# A nanobody against a bacterial IS200-like transposase domain

We began with a 125-residue nanobody lying across the β-sheet of its target, a bacterial transposase IS200-like domain-containing protein. All structures here were computed, and the effect of each replacement was inferred from how a prediction rated the interface, with nothing measured.

Target sequence: MSHTFSQLLYHLVFSTKDREALIHPGLRDDLYPYIAGIVRNERGTLLAIGGMPDHVHLLVRLKPVVCLSDLLRSVKANSSGWIP

Starting nanobody: QVQLVETGGGLVQAGGSLRLSCAASGRTISNYYLAWFRQAPGTEREFVALILPSGFALYADSVKGRFVISRDNDKNMAYLQMNSLKSEDTAIYYCGAVKDNGRSVSPLFGSLAYWGQGTQVTVSS

Numbering runs sequentially along each chain, without an antibody scheme. The nanobody's CDR3 ran alongside a target strand, with Ser104, Ser106 and Leu108 forming backbone hydrogen bonds to the target's Val13, His11 and Leu9, respectively. Between them, Val105 reached the target's Leu12 and Leu72, and Pro107 rested on its Tyr10.

Tyr33 of CDR1 and Leu52 of CDR2 converged on the target's His11. Phe56 and Leu58 of CDR2, with framework Phe47, covered the strands bearing target residues Leu47 to Gly51, His57 and Leu59. The nanobody's Phe37, Phe109, Ser111 and Trp115 lay against the target's N-terminal stretch, from His3 to Leu9.

Each variant was built on the incumbent, the best design up to that point, and compared with it.

## CDR2 and the face of the sheet

The first variant, Leu52Phe, was predicted to impair binding. Leucine had rested against the target's His11, and with phenylalanine no reliable pose emerged. Aromatic rings can stack with histidine, but this one may have been too bulky for a site shared with the nanobody's Tyr33.

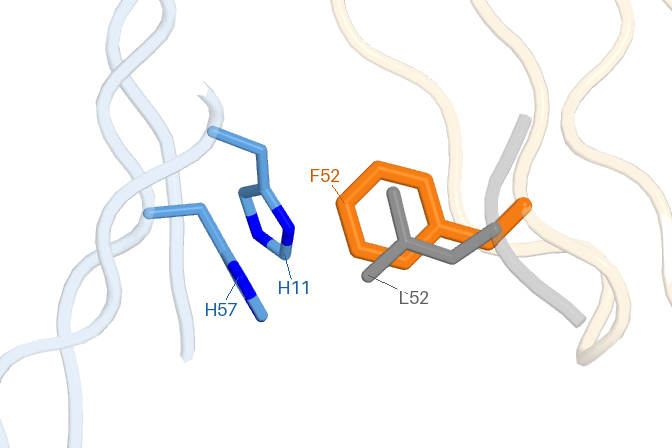
Leu52Phe near the target's His11 and His57, with the old side chain in gray, the new one in orange and target residues in blue. These views use one predicted model apiece and draw its polar contacts as dashes; the text counts only contacts that most of the models share.

Leu58Glu/Ser106His was also predicted to be harmful. Leu58 had covered the target's Ala48, Ile49 and His57, while Ser106 bonded to His11 through its backbone. The variant could not be placed with confidence. A carboxylate on a largely nonpolar patch is costly to desolvate, though the histidine could also have been responsible. The starting design remained the incumbent.

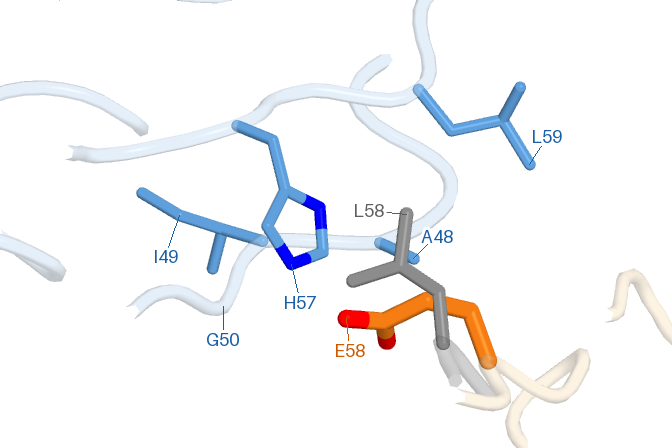
Leu58Glu with the target's Ala48, Ile49, Gly50, His57 and Leu59.

## CDR3 and the N-terminal stretch

Leu108Val, in CDR3, was predicted to improve binding. Valine preserved the backbone hydrogen bond to the target's Leu9 and the contacts with Leu9 and His11, and added one with Tyr10. Because β-branched residues favor an extended backbone, it may have suited the strand pairing better than leucine did. This variant became the incumbent.

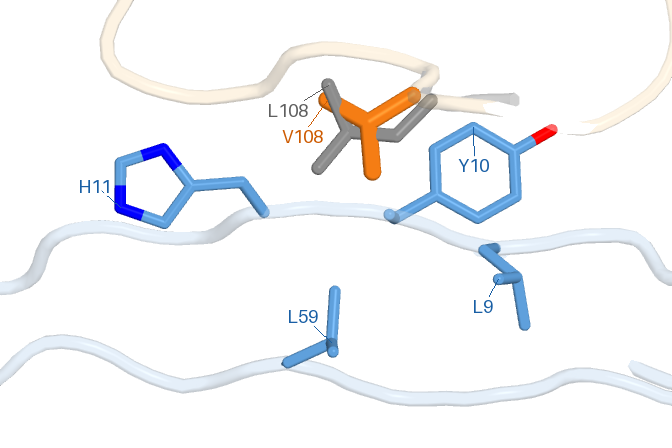
Leu108Val with the target's Leu9, Tyr10, His11 and Leu59.

Two positions along, Gly110Trp was predicted to be harmful. Glycine had only brushed the target's Phe5 and Gln7, whereas tryptophan lay against Phe5 and Leu9. The added hydrophobic contact evidently did not pay, perhaps because the loop needed glycine's small size or its conformational freedom.

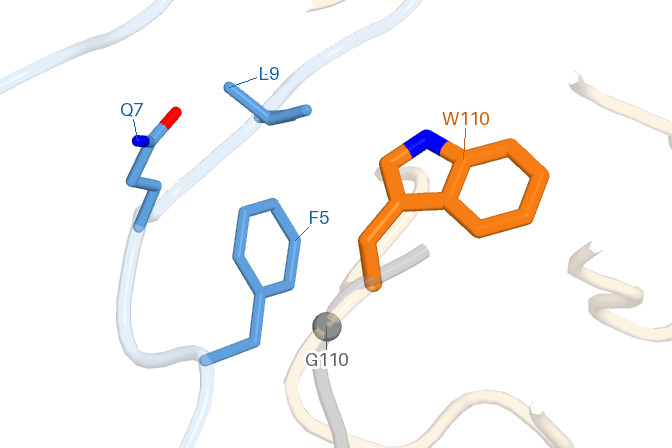
Gly110Trp with the target's Phe5, Gln7 and Leu9.

For Leu52Val/Ser111Gly, the prediction was impaired binding. The shorter valine hardly reached the target's His11, and glycine gave up serine's faint contact with Phe5, although the nanobody's Val105 gained the target's Leu68. Together with the phenylalanine result, this suggested that leucine was about the right size at 52, but the two replacements could not be separated.

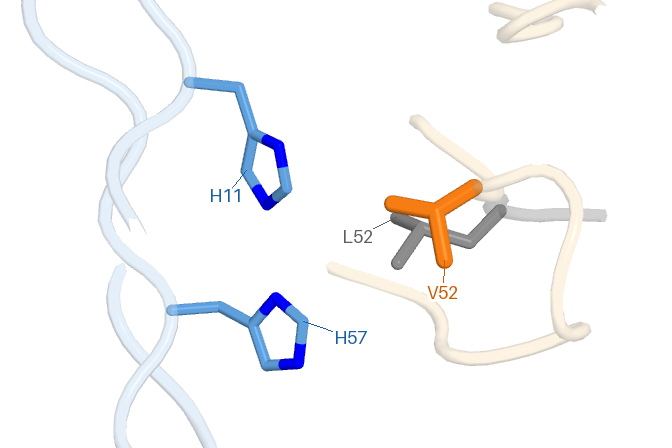
Leu52Val with the target's His11 and His57.

Phe109Tyr was predicted to impair binding too. In the incumbent, phenylalanine only grazed the target's Leu9, while tyrosine settled against Phe5 and Gln7. The new contacts did not explain the loss; possibly the hydroxyl was unwelcome in a nonpolar setting.

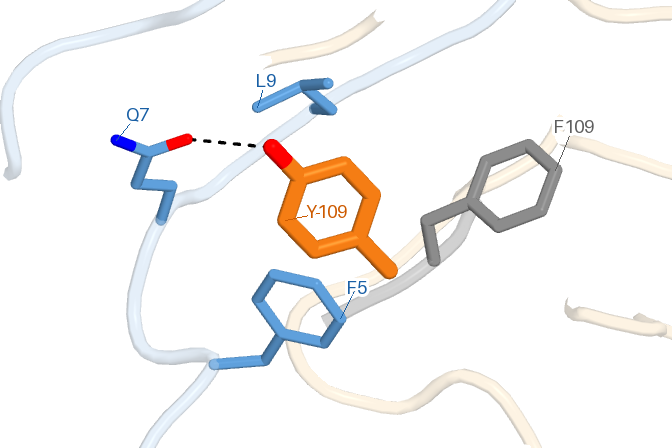
Phe109Tyr with the target's Phe5, Gln7 and Leu9.

## Around the target's His11, His57 and Leu9

In CDR1, Tyr33Ser was predicted to be harmful. Tyrosine had both hydrogen-bonded to the target's His11 and pressed against it. Serine made no consistent target contact, and the nanobody's Leu58 also lost the target's Ala48. Serine has a hydroxyl too, but presumably lacked the reach that the ring had provided.

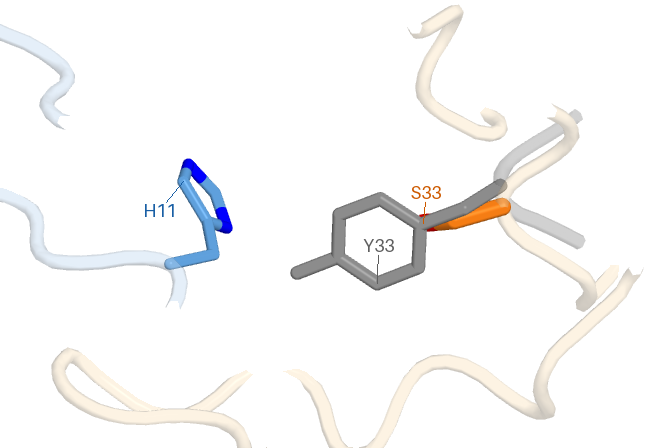
Tyr33Ser with the target's His11.

Next came Phe56Ile/Ser106Arg, which was predicted to impair binding. Phenylalanine had spanned the target's Gly50, Gly51 and His57; isoleucine retained only His57. Arginine kept the backbone bond to His11, and Val105 again picked up the target's Leu68. Glycines leave a flat surface that suits an aromatic ring, so losing that cover was a plausible cause, though arginine may have contributed.

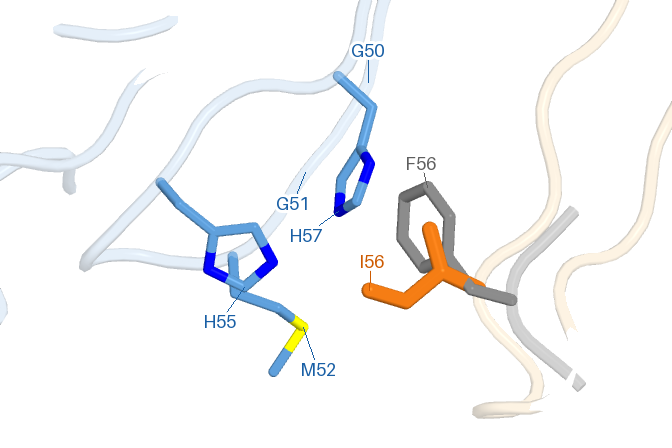
Phe56Ile with the target's Gly50, Gly51, Met52, His55 and His57.

With Tyr33Trp/Phe109Tyr, predicted binding was severely impaired, and no dependable pose remained. Tryptophan removed the hydroxyl and enlarged the ring beside the target's His11, while tyrosine replaced the phenylalanine near Leu9. Since Phe109Tyr alone had cost less, tryptophan probably added damage of its own.

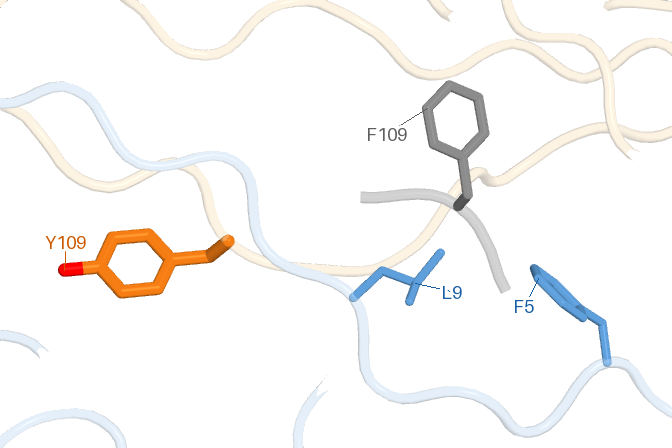
Phe109Tyr near the target's Phe5 and Leu9, with the variant laid onto the earlier design's pose.

Phe109Arg was predicted to be very harmful. Arginine lay against the target's Phe5 and Leu9, making more contact than phenylalanine had, but it brought a charge among hydrophobic side chains. Both polar replacements at 109 had thus fared badly, suggesting that the nonpolar ring mattered, perhaps by supporting the loop itself.

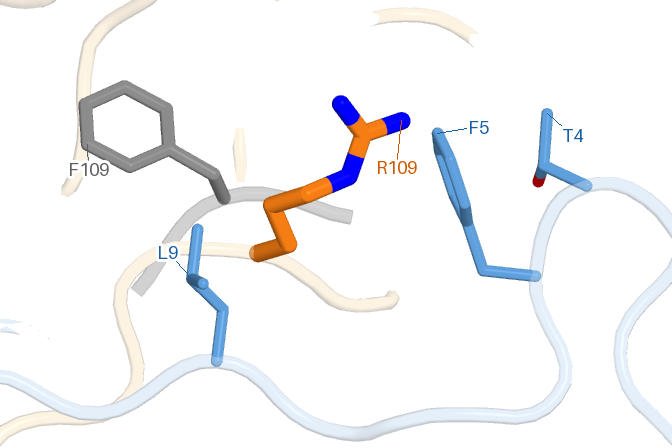
Phe109Arg with the target's Thr4, Phe5 and Leu9.

Ser54Asp/Ser106Gln was predicted to be helpful. Neither serine nor aspartate at CDR2 position 54 made a lasting target contact, and glutamine kept the same backbone bond to the target's His11. Val105 gained the target's Leu68, but that had also happened in two unfavorable variants. The contacts therefore left the gain unexplained, and neither replacement could be credited alone. Both joined Val108 in the new incumbent.

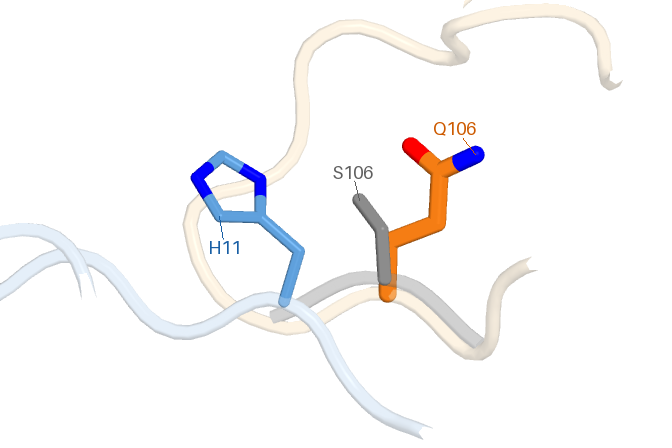
Ser106Gln with the target's His11.

## The loops and their supporting residues

Leu34Met, in CDR1, was predicted to impair binding. Neither side chain engaged the target, yet the nanobody's Trp115 lost its contact with the target's Phe5. This position usually points into the nanobody's core, so an indirect change in loop support was a possible explanation.

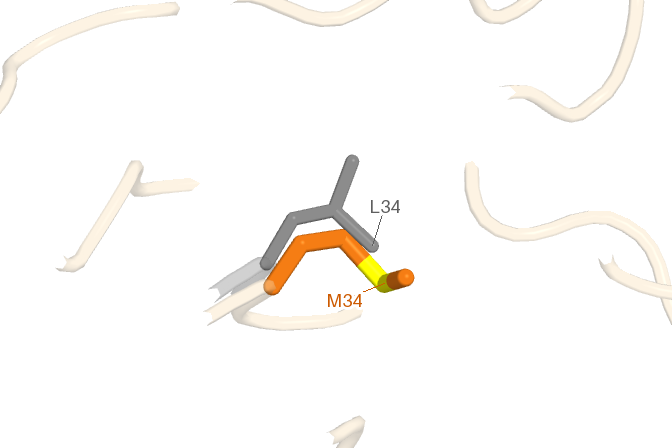
Leu34Met, with no target residue close enough to be drawn.

At the end of CDR2, Tyr59Phe was predicted to be harmless, leaving things about level. Both rings merely skimmed the target's Leu47 and Ala48, so the hydroxyl seemed to contribute little. The incumbent kept its tyrosine.

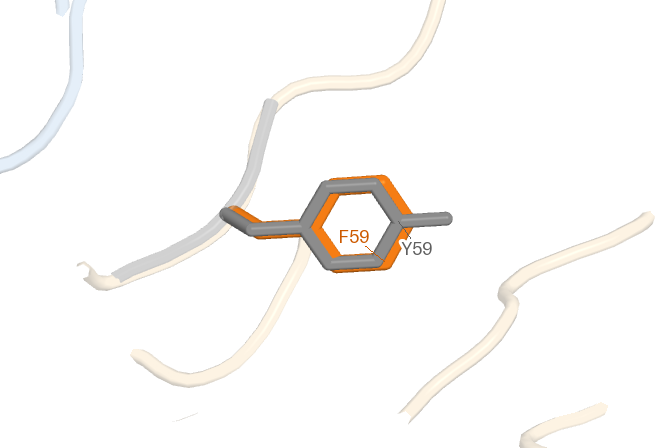
Tyr59Phe, with no target residue near enough to appear.

Leu58Arg/Val105Pro was predicted to impair binding greatly. Leu58 had covered the target's Ala48, Ile49, Gly50 and His57, and Val105 had nestled among its Leu12, Leu68 and Leu72. The variant yielded no trustworthy pose. Either replacement could have done this: arginine, like glutamate earlier, put a charge on the sheet, and proline constrained the backbone in the middle of the paired segment.

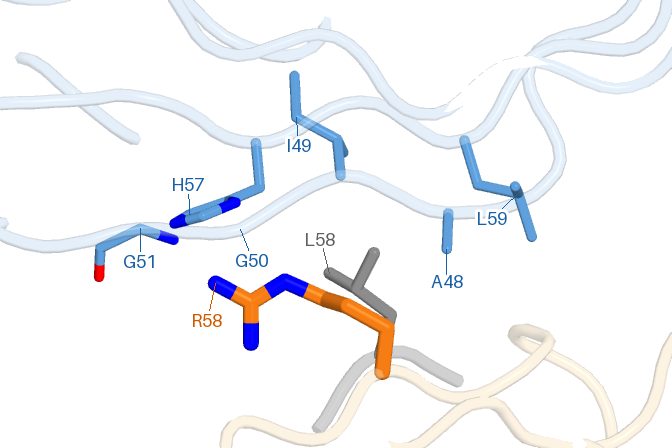
Leu58Arg with the target's Ala48, Ile49, Gly50, Gly51, His57 and Leu59.

Gln106Trp was predicted to be strongly harmful. The backbone bond to the target's His11 survived, but the nanobody's Val108 lost its contact with that histidine. The large indole may have crowded its neighbors. That would be compatible with the histidine and arginine variants, although each of those carried a second replacement.

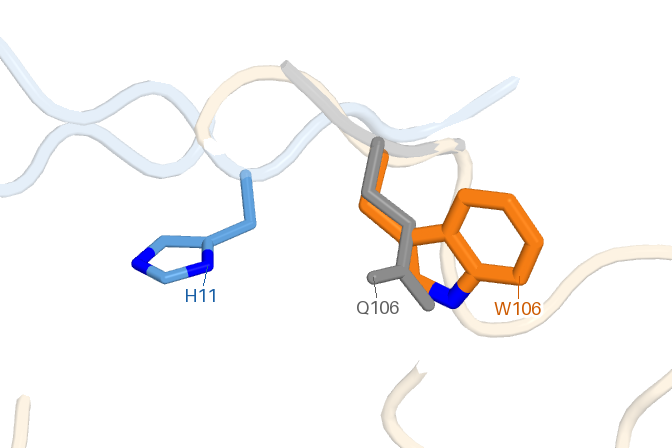
Gln106Trp with the target's His11.

Val98Ser, at the base of CDR3, was predicted to improve binding. Neither residue held a steady contact with the target. Elsewhere, Val105 lost the target's Leu68 and Val108 lost its His11, so the contacts offered no explanation. A smaller, polar residue may have let the loop settle differently. The replacement was kept.

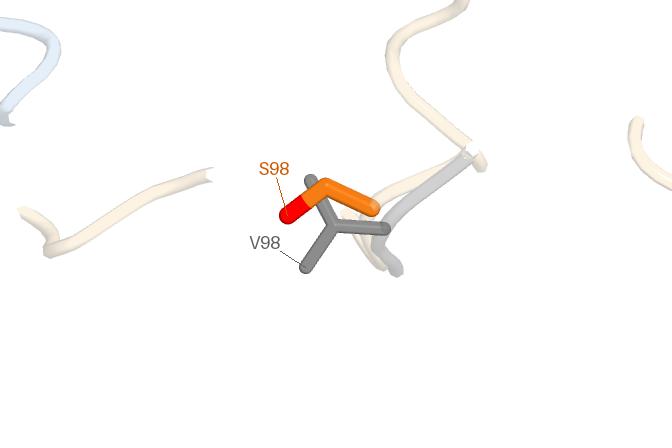
Val98Ser, with no target residue within drawing distance.

## The assembled interface

The best design overall carried Ser54Asp/Val98Ser/Ser106Gln/Leu108Val. It was predicted to bind far better than the starting nanobody, with moderate confidence in the modelled interface.

Final nanobody: QVQLVETGGGLVQAGGSLRLSCAASGRTISNYYLAWFRQAPGTEREFVALILPDGFALYADSVKGRFVISRDNDKNMAYLQMNSLKSEDTAIYYCGASKDNGRSVQPVFGSLAYWGQGTQVTVSS

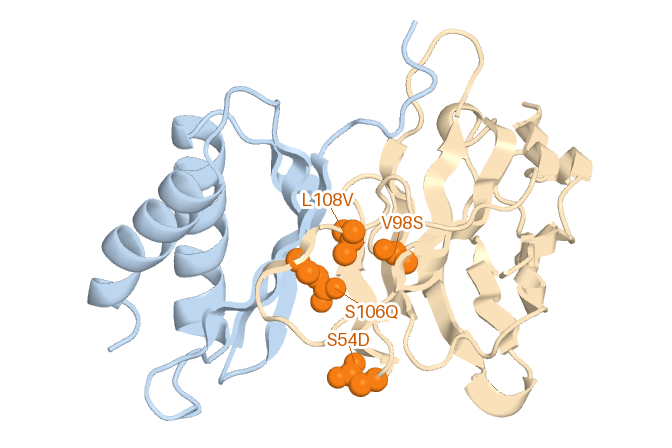
The final complex, with the target in pale blue, the nanobody in pale orange and side chains that differ from the start as orange spheres.

So what did this target want? The predictions favored a CDR3 that paired, through positions 104, 106 and 108, with the backbone of the target's Val13, His11 and Leu9. Compact hydrophobic residues lined that segment: Val105 against the target's Leu12 and Leu72, Pro107 against Tyr10, and valine in preference to leucine at 108. Glutamine at 106 was favored together with Asp54, and serine was preferred to valine at 98.

On the face of the sheet, the predictions favored Tyr33 for its hydrogen bond and ring contact with the target's His11, with a medium-sized leucine at 52 beside it. They also appeared to favor a flat aromatic at 56 over the target's glycines and a nonpolar residue at 58, though both were changed only in pairs. Framework Phe37 and Phe47 supplied further hydrophobic contact but were never varied.

The predictions disfavored added bulk at 52, 106 and 110, polar replacements for Phe109, methionine at 34, and the variants that put a charge at 58 or a proline at 105. Extra contact with the target's Phe5 accompanied several predicted losses, so the better course appeared to be preserving the fit along the paired strand and around His11.